Target, a calmodulin-related protein from Anaeramoeba flamelloides (possibly a single domain of it): MSLTNEQKENFRQSFNQFDQDGNGTIDAKELKDVFHKMGNPVTDEVVKNMIESADLDKSGTVDFDEFCKMMIKYEEQGREQALKQAFTMFDTDNSGFLEEGEIKNAMEKLGNTVTIEQVKEMIKQVDTDSDGKVSYEEFKKMM

Starting binder, a 78-residue minibinder: NKELEETKKRVAKNRLRAVMAQGVYEVLKNEFVEKIENNELDKESKRDELGMVMYDFGFFMKAEETLEESIELYKKLQ

The predicted pose of the binder on its target:
């Protein structure tokens, strides 16, 4: 399955987030460092398992070709389900909509300080039917 | 002025998108790490879920970059 030039550029930008020394591959140390920078330290064993599962040529690293194969498979076959799962976690009352309180709570849980007025303005920018809420369709459009 | 207000609205939209992207990434990453630690995934499933986590980490990082660019533009217009 071939990639478009736009897909390759997007995947290269994402790959570069992991390939910190620019050597063209992602090793266990680089992956661990990325998780650590995001405040989610993982053990060496967990990272080793991650690399081993992605390492099709058994080099001990993930190269750009392997990375792209994982990205395209997820984009085509799994991402919509993942987005639905995440939306359900934000929509704590299962209404099918994210209300200002749910968005504020989610933002604060993720380490973001916001006022309800700021959240209302954010919702207004994506809320096509002006009901003051974010539907799954509006959420999906942002993603 | 009109440009300042439009940029302010763009910052708000970009911030919501960045936070939602962060949430998607965090959900996927936390579940993947938990499944790895509990030995709940076979090799193919580990590769699939690593791809999910890496994809949405990249999307989140791009959303943050876009947000920061819009914030810088807003500051310049003030």
């Amino acid at each position: 399955m071939s990639l478009t030039n736009e897909q390759k550029e997007n995947f290269r930008q994402s790959f570069n987030q992991f390939d910190q020394d620019g050597n063209g591959t992602i090793d266990a140390k680089e992956l661990k460092d990325v998780f650590h920078k995001m405040g989610n330290p993982v053990t060496d064993e967990v990272v080793k398992n991650m690399i081993e599962s992605a390492d099709l040529d058994k080099s001990g690293t993930v190269d750009f070709d392997e990375f792209c194969k994982m990205m395209i498979k997820y984009e085509e076959q799994g991402r919509e389900q993942a987005l639905k799962q995440a939306f359900t976690m934000f929509d704590t009352d299962n209404s099918g909509f994210l209300e200002e309180g749910e968005i504020k709570n989610a933002m604060e849980k993720l380490g973001n300080t916001v006022t309800i007025e700021q959240v209302k303005e954010m919702i207004k920018q994506v809320d096509t039917d002006s009901d003051g809420k974010v539907s799954y369709e509006e959420f999906k459009k942002m993603m | 002025n009109k440009e300042l207000e439009e940029t302010k609205k763009r910052v708000a939209k970009n911030r919501l998108r960045a936070v939602m992207a962060q949430g998607v990434y965090e959900v996927l990453k936390n579940e993947f790490v938990e499944k790895i630690e509990n030995n709940e995934l076979d090799k193919e499933s580990k590769r699939d879920e690593l791809g999910m986590v890496m994809y949405d980490f990249g999307f989140f990082m791009k959303a943050e970059e876009t947000l920061e660019e819009s914030i810088e533009l807003y500051k310049k217009l003030q």

The site is mostly helical and rich in methionine and phenylalanine. Binder helix 1 runs past target Met122, Met107 and Phe90 toward Met50, while helix 2 lies against target Phe18, Met38 and Tyr74. All structures and outcomes here are computed predictions, not experimental measurements.

Trial 1 combines p.Ala12Leu, p.Val33Ala and p.Asp48Gln. Binder Ala12 sits against target Glu121 and Met122, Val33 grazes target Val42 and Met50, and Asp48 forms a salt bridge with target Lys73. The set is predicted to destabilize the complex severely. The variant cannot be placed reliably on the target, so no contacts explain the loss.

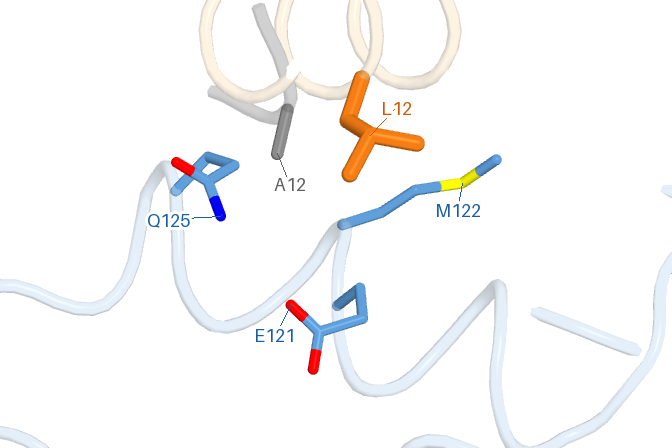
p.Ala12Leu near target Glu121, Met122 and Gln125, with the old side chain gray, the new one orange and target residues blue. Only one of the repeated predictions is pictured each time, with dashes for its possible hydrogen bonds; the text counts only contacts that most of the models share.

Trial 2 makes p.Arg15Asn, p.Tyr25Met and p.Gly51Gln. Binder Arg15 hydrogen-bonds to the target's Thr113 backbone and touches Met122; Tyr25 brushes target Phe35 and Met38, and Gly51 target Met70, Met71 and Tyr74. This variant comes out behind in the prediction. Asn15 keeps only Met122, Met25 skims Met38, and Gln51 meets Met70. Polar links to target Thr113, Asn40, Asn49 and Lys73 disappear, which may outweigh the added packing.

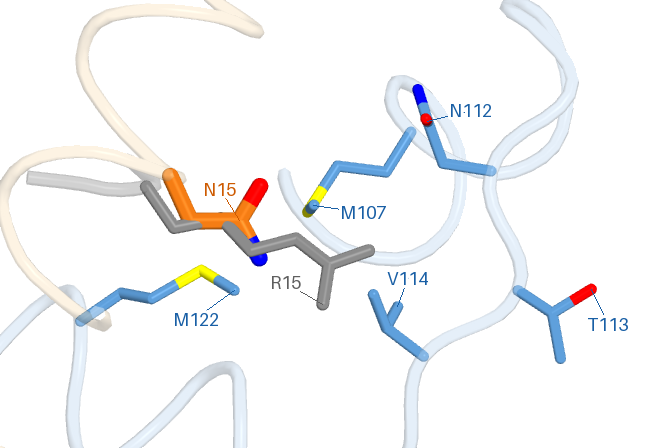
p.Arg15Asn with target Met107, Thr113 and Met122.

Trial 3, p.Met20Ala, shortens a helix 1 side chain resting on target Phe90 and Phe139. A weaker binder is expected. Ala20 reaches only Phe139, probably leaving hydrophobic space unfilled.

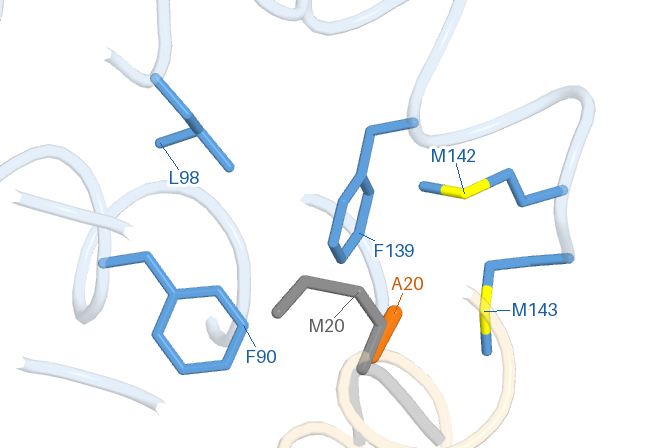
p.Met20Ala with target Phe90 and Phe139.

Trial 4 is p.Leu50Trp, in helix 2, where leucine touches target Met50. The prediction puts it behind the incumbent, the best design so far. Tryptophan adds target Leu31, Ala54, Val62 and Met70, plus hydrogen bonds to Ser53 and the Met50 backbone. These gains do not explain the result; the ring may be too bulky.

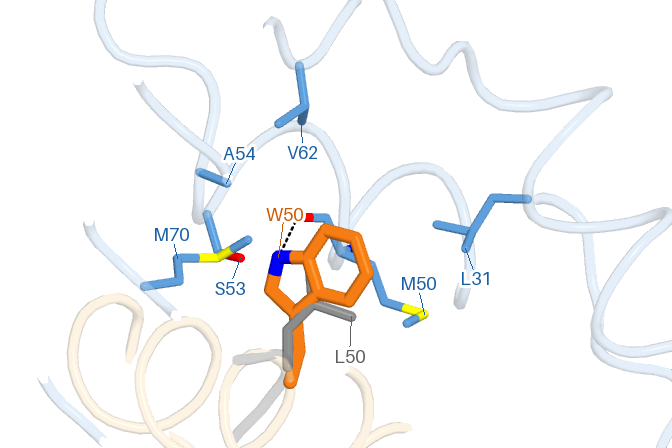
p.Leu50Trp among target Leu31, Met50, Ser53 and Met70.

Trial 5, p.Glu26Leu, replaces a glutamate lying against target Leu110. Predicted stability is essentially unchanged. Leu26 only grazes target Met38, Asn40 and Leu110, so it seems too peripheral for hydrophobicity to pay.

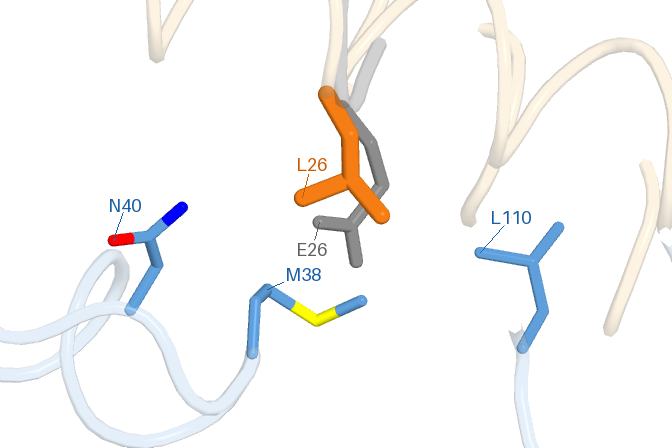
p.Glu26Leu near target Met38, Asn40 and Leu110.

Trial 6 brings together p.Gln22Thr, p.Tyr55Trp and p.Phe57Asn. Binder Gln22 hydrogen-bonds to the target's Leu110 backbone, Tyr55 contacts target Phe11, Met71, Tyr74, Glu75 and Arg79, and Phe57 nestles among target Phe18, Val34 and Met38. Together they are predicted to destabilize the complex. Thr22 loses the hydrogen bond, Trp55 loses Phe11, and Asn57 retains only Phe18. An amide in a nonpolar pocket is a plausible cause, though it is not tested alone.

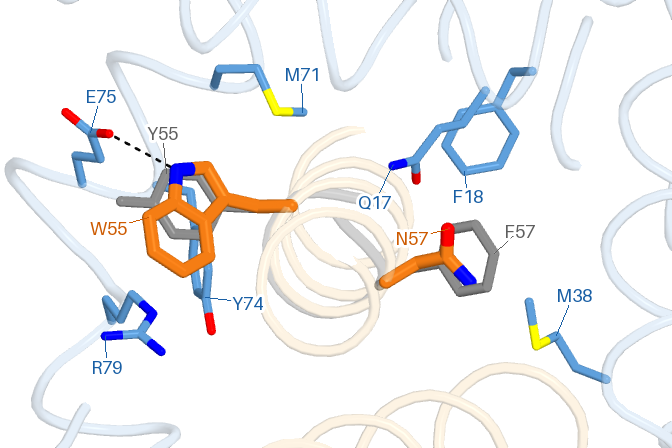
p.Tyr55Trp and p.Phe57Asn with target Phe18, Met38, Tyr74 and Glu75.

In trial 7, p.Asp48Phe replaces the helix 2 aspartate paired with target Lys73. The variant is expected to be a stronger binder and becomes the incumbent. Phe48 lies against target Lys73, Tyr74 and Gln77, and binder Leu50 gains target Met70. Covering this surface with a ring is probably worth more than the salt bridge, especially as binder Glu44 still pairs with Lys73.

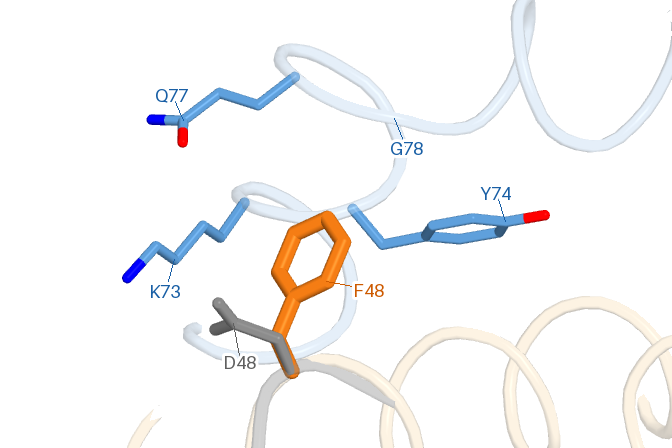
p.Asp48Phe against target Lys73, Tyr74 and Gln77.

Trial 8, p.Val19Phe, enlarges a helix 1 residue touching target Met107. It comes out far behind in the prediction. Phe19 reaches target Phe90, Ala106, Met107 and Leu110, but farther along the helix binder Tyr25 loses target Met38 and Lys29 loses packing with target Phe35 and Asn40. In this background, fitting the ring may unseat the helix.

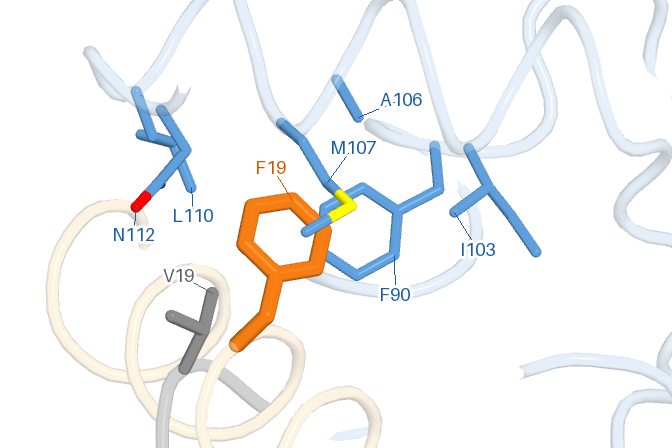
p.Val19Phe among target Phe90, Ala106, Met107 and Leu110.

Trial 9 tries p.Met54Leu, where the binder's methionine meets target Phe18 and Phe67. The substitution is predicted to destabilize the complex. Leu54 makes no lasting target contact, suggesting that a shorter, branched chain cannot reach these rings.

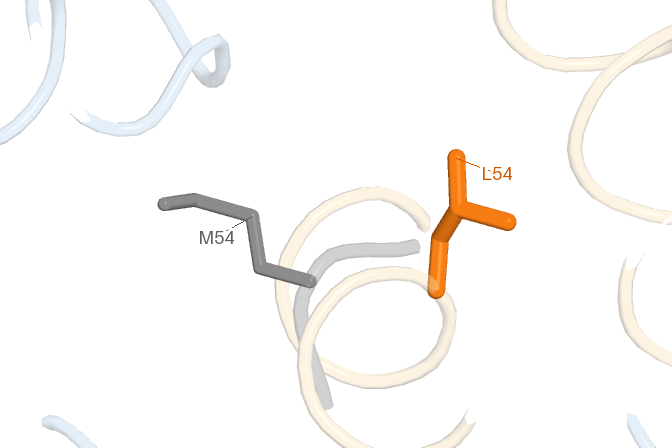
p.Met54Leu, with the old binder overlaid on the new pose and no target residue near enough to draw.

Trial 10 is p.Lys9Leu, early in helix 1, where lysine rests on target Gln125. A much weaker binder is expected. Leu9 still touches Gln125, yet the binder shifts, giving up contacts with target Phe35, Met38 and Met143 while forming others. The local contact does not explain so large an effect.

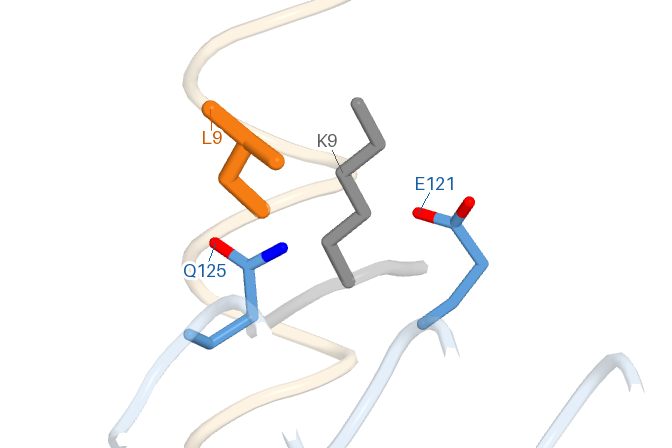
p.Lys9Leu beside target Glu121 and Gln125.

Trial 11 combines p.Val19Phe, p.Val27Leu and p.Gly58Ser. Binder Val19 touches target Met107, Val27 touches target Met89, and Gly58 just brushes target Ser14. The combination comes out ahead in the prediction, and the new incumbent carries all three alongside Phe48. Phe19 finds the same partners as in trial 8, Leu27 adds target Gln85 and Ala86, and Ser58 hydrogen-bonds to target Ser14 and Gln17. Binder Lys62 also gains hydrogen bonds to target Ser14 and the Asn10 backbone. Since Phe19 alone was unfavorable, Leu27, Ser58 or both probably hold the binder in a position that accommodates it.

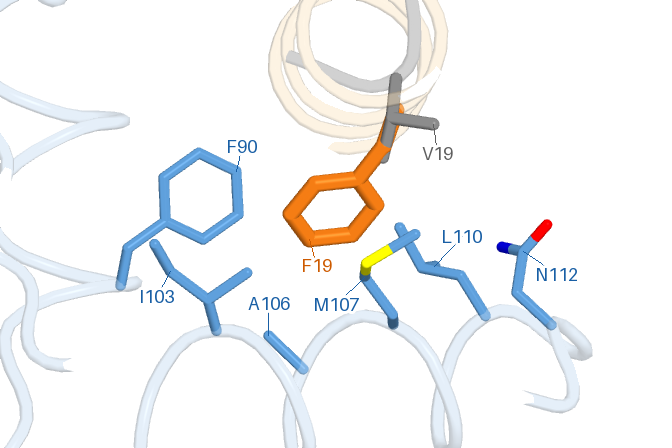
p.Val19Phe with target Phe90, Ala106, Met107 and Leu110.

Trial 12, p.Lys8Arg, alters a binder residue with no persistent target partner. It draws level with the incumbent in the prediction and is not kept. Arg8 forms a salt bridge with target Glu121, perhaps too exposed to water to matter.

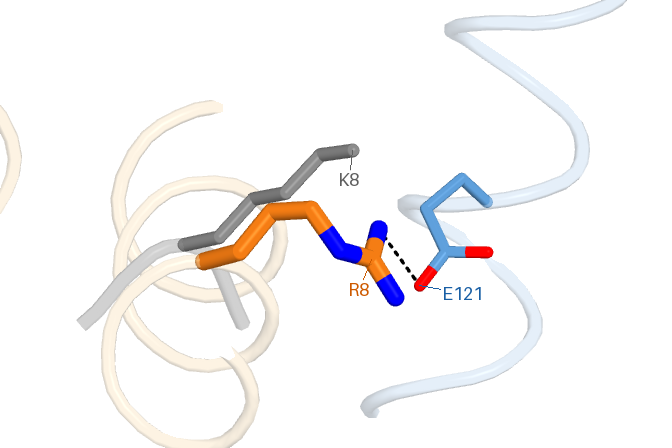
p.Lys8Arg near target Glu121.

Trial 13 repeats p.Met20Ala, with the methionine now contacting target Phe90, Leu98, Ile103 and Phe139. Predicted binding hardly changes, and Met20 stays. Alanine again retains only Phe139. Binder Phe19, which now also covers Phe90, may cushion the loss seen in trial 3.

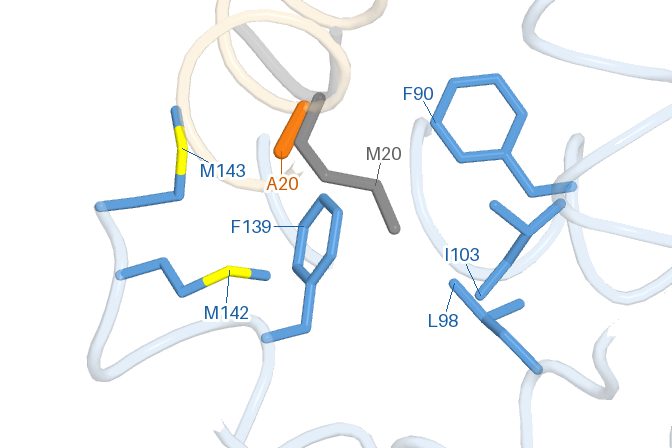
p.Met20Ala with target Phe90, Leu98, Ile103 and Phe139.

Trial 14 makes p.Lys9Ser, p.Gly23Ile and p.Phe59Ile. Binder Lys9 rests on target Gln125, Gly23 grazes target Phe90 and Leu110, and Phe59 meets target Met143. The result is expected to be a weaker binder. Ile23 settles against Phe90, but Ser9 and Ile59 make only glancing contacts, and binder Ser58 loses its bond to target Gln17. Crowding at 23 or lost reach at the other positions could be responsible.

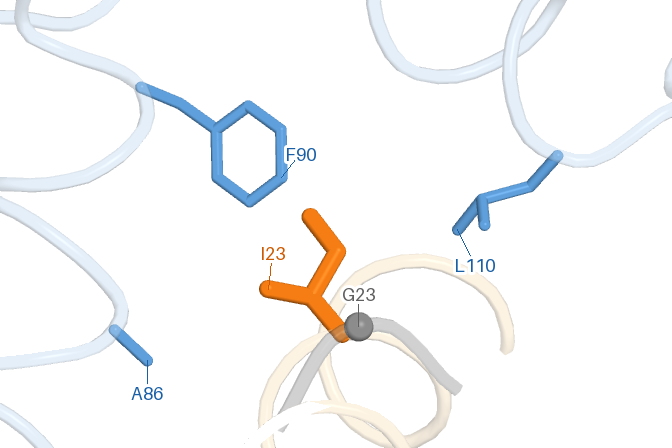
p.Gly23Ile near target Ala86, Phe90 and Leu110.

Trial 15 isolates p.Tyr25Met, where tyrosine lightly touches target Phe35, Met38 and Asn40. It is predicted to leave stability about the same and is set aside. Met25 leans on Met38, apparently a fair exchange, which hints that trial 2 suffered from its other substitutions.

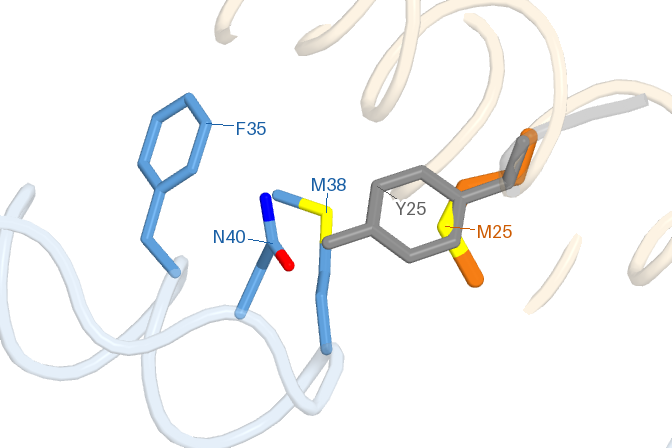
p.Tyr25Met near target Phe35, Met38 and Asn40.

Trial 16, p.Lys13Arg, swaps a lysine lying against target Gln125. The prediction barely separates it from the incumbent, which stands. Arg13 skims target Gln125 and Val126, keeping the charge but seemingly adding nothing.

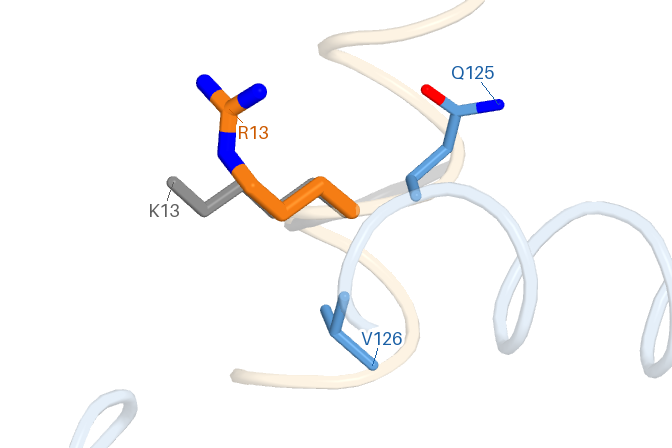
p.Lys13Arg near target Gln125 and Val126.

Trial 17 combines p.Ala12Arg, p.Arg15Gln and p.Glu31Asn. Binder Ala12 touches target Glu121 and Met122, Arg15 bonds to the target's Thr113 backbone, and Glu31 to target Gln85. Expected binding is much the same, so the incumbent remains. Arg12 gains a salt bridge with Glu121, while Gln15 and Asn31 lose their predecessors' hydrogen bonds. These effects may cancel, or each may be small.

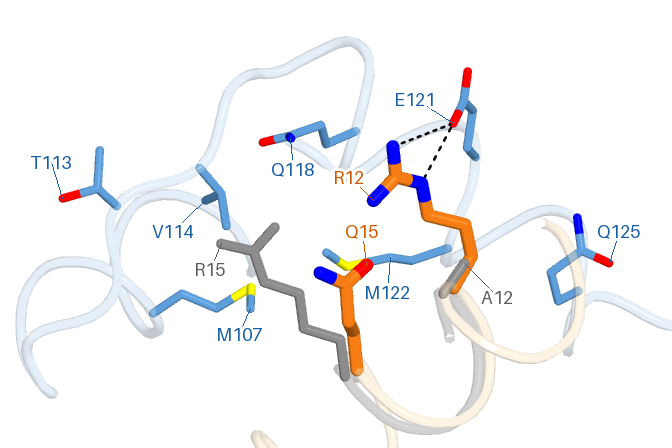
p.Ala12Arg and p.Arg15Gln with target Thr113, Glu121 and Met122.

The best design comes from trial 11 and carries p.Val19Phe, p.Val27Leu, p.Asp48Phe and p.Gly58Ser. It is expected to be a much stronger binder than the start, with a confidently modelled interface.

Final binder: NKELEETKKRVAKNRLRAFMAQGVYELLKNEFVEKIENNELDKESKRFELGMVMYDFSFFMKAEETLEESIELYKKLQ

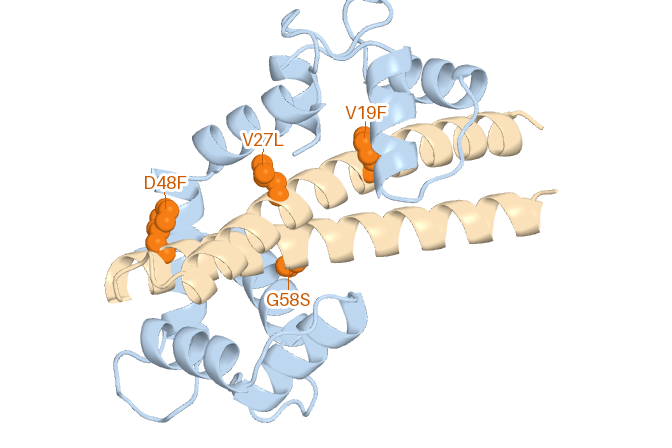
The final complex, target pale blue and binder pale orange, with side chains that differ from the start as orange spheres.

For this target, the predictions favor two helices with well-fitted nonpolar side chains. On binder helix 1, Leu16, Phe19, Met20, Val24 and Leu27 cover the surface around target Ala86, Phe90, Met107 and Met122. Phe19 is favored only in company with Leu27 and Ser58, and Met20 matters less once they are present. On helix 2, the predictions favor an aromatic ring at 48 against target Lys73 and Tyr74, leucine over tryptophan at 50, and a long, flexible methionine at 54 reaching target Phe18 and Phe67. Tyr55, Phe57 and Phe59 supply aromatic packing, and a small hydroxyl at 58 suits target Ser14 and Gln17, though these are tested only in combinations.

The predictions argue against replacing binder Lys9 with leucine, shortening Met54, or adding bulk merely to gain contacts. Exchanges at binder positions 8, 13, 25 and 26, and new salt bridges to target Glu121, bring no clear predicted benefit.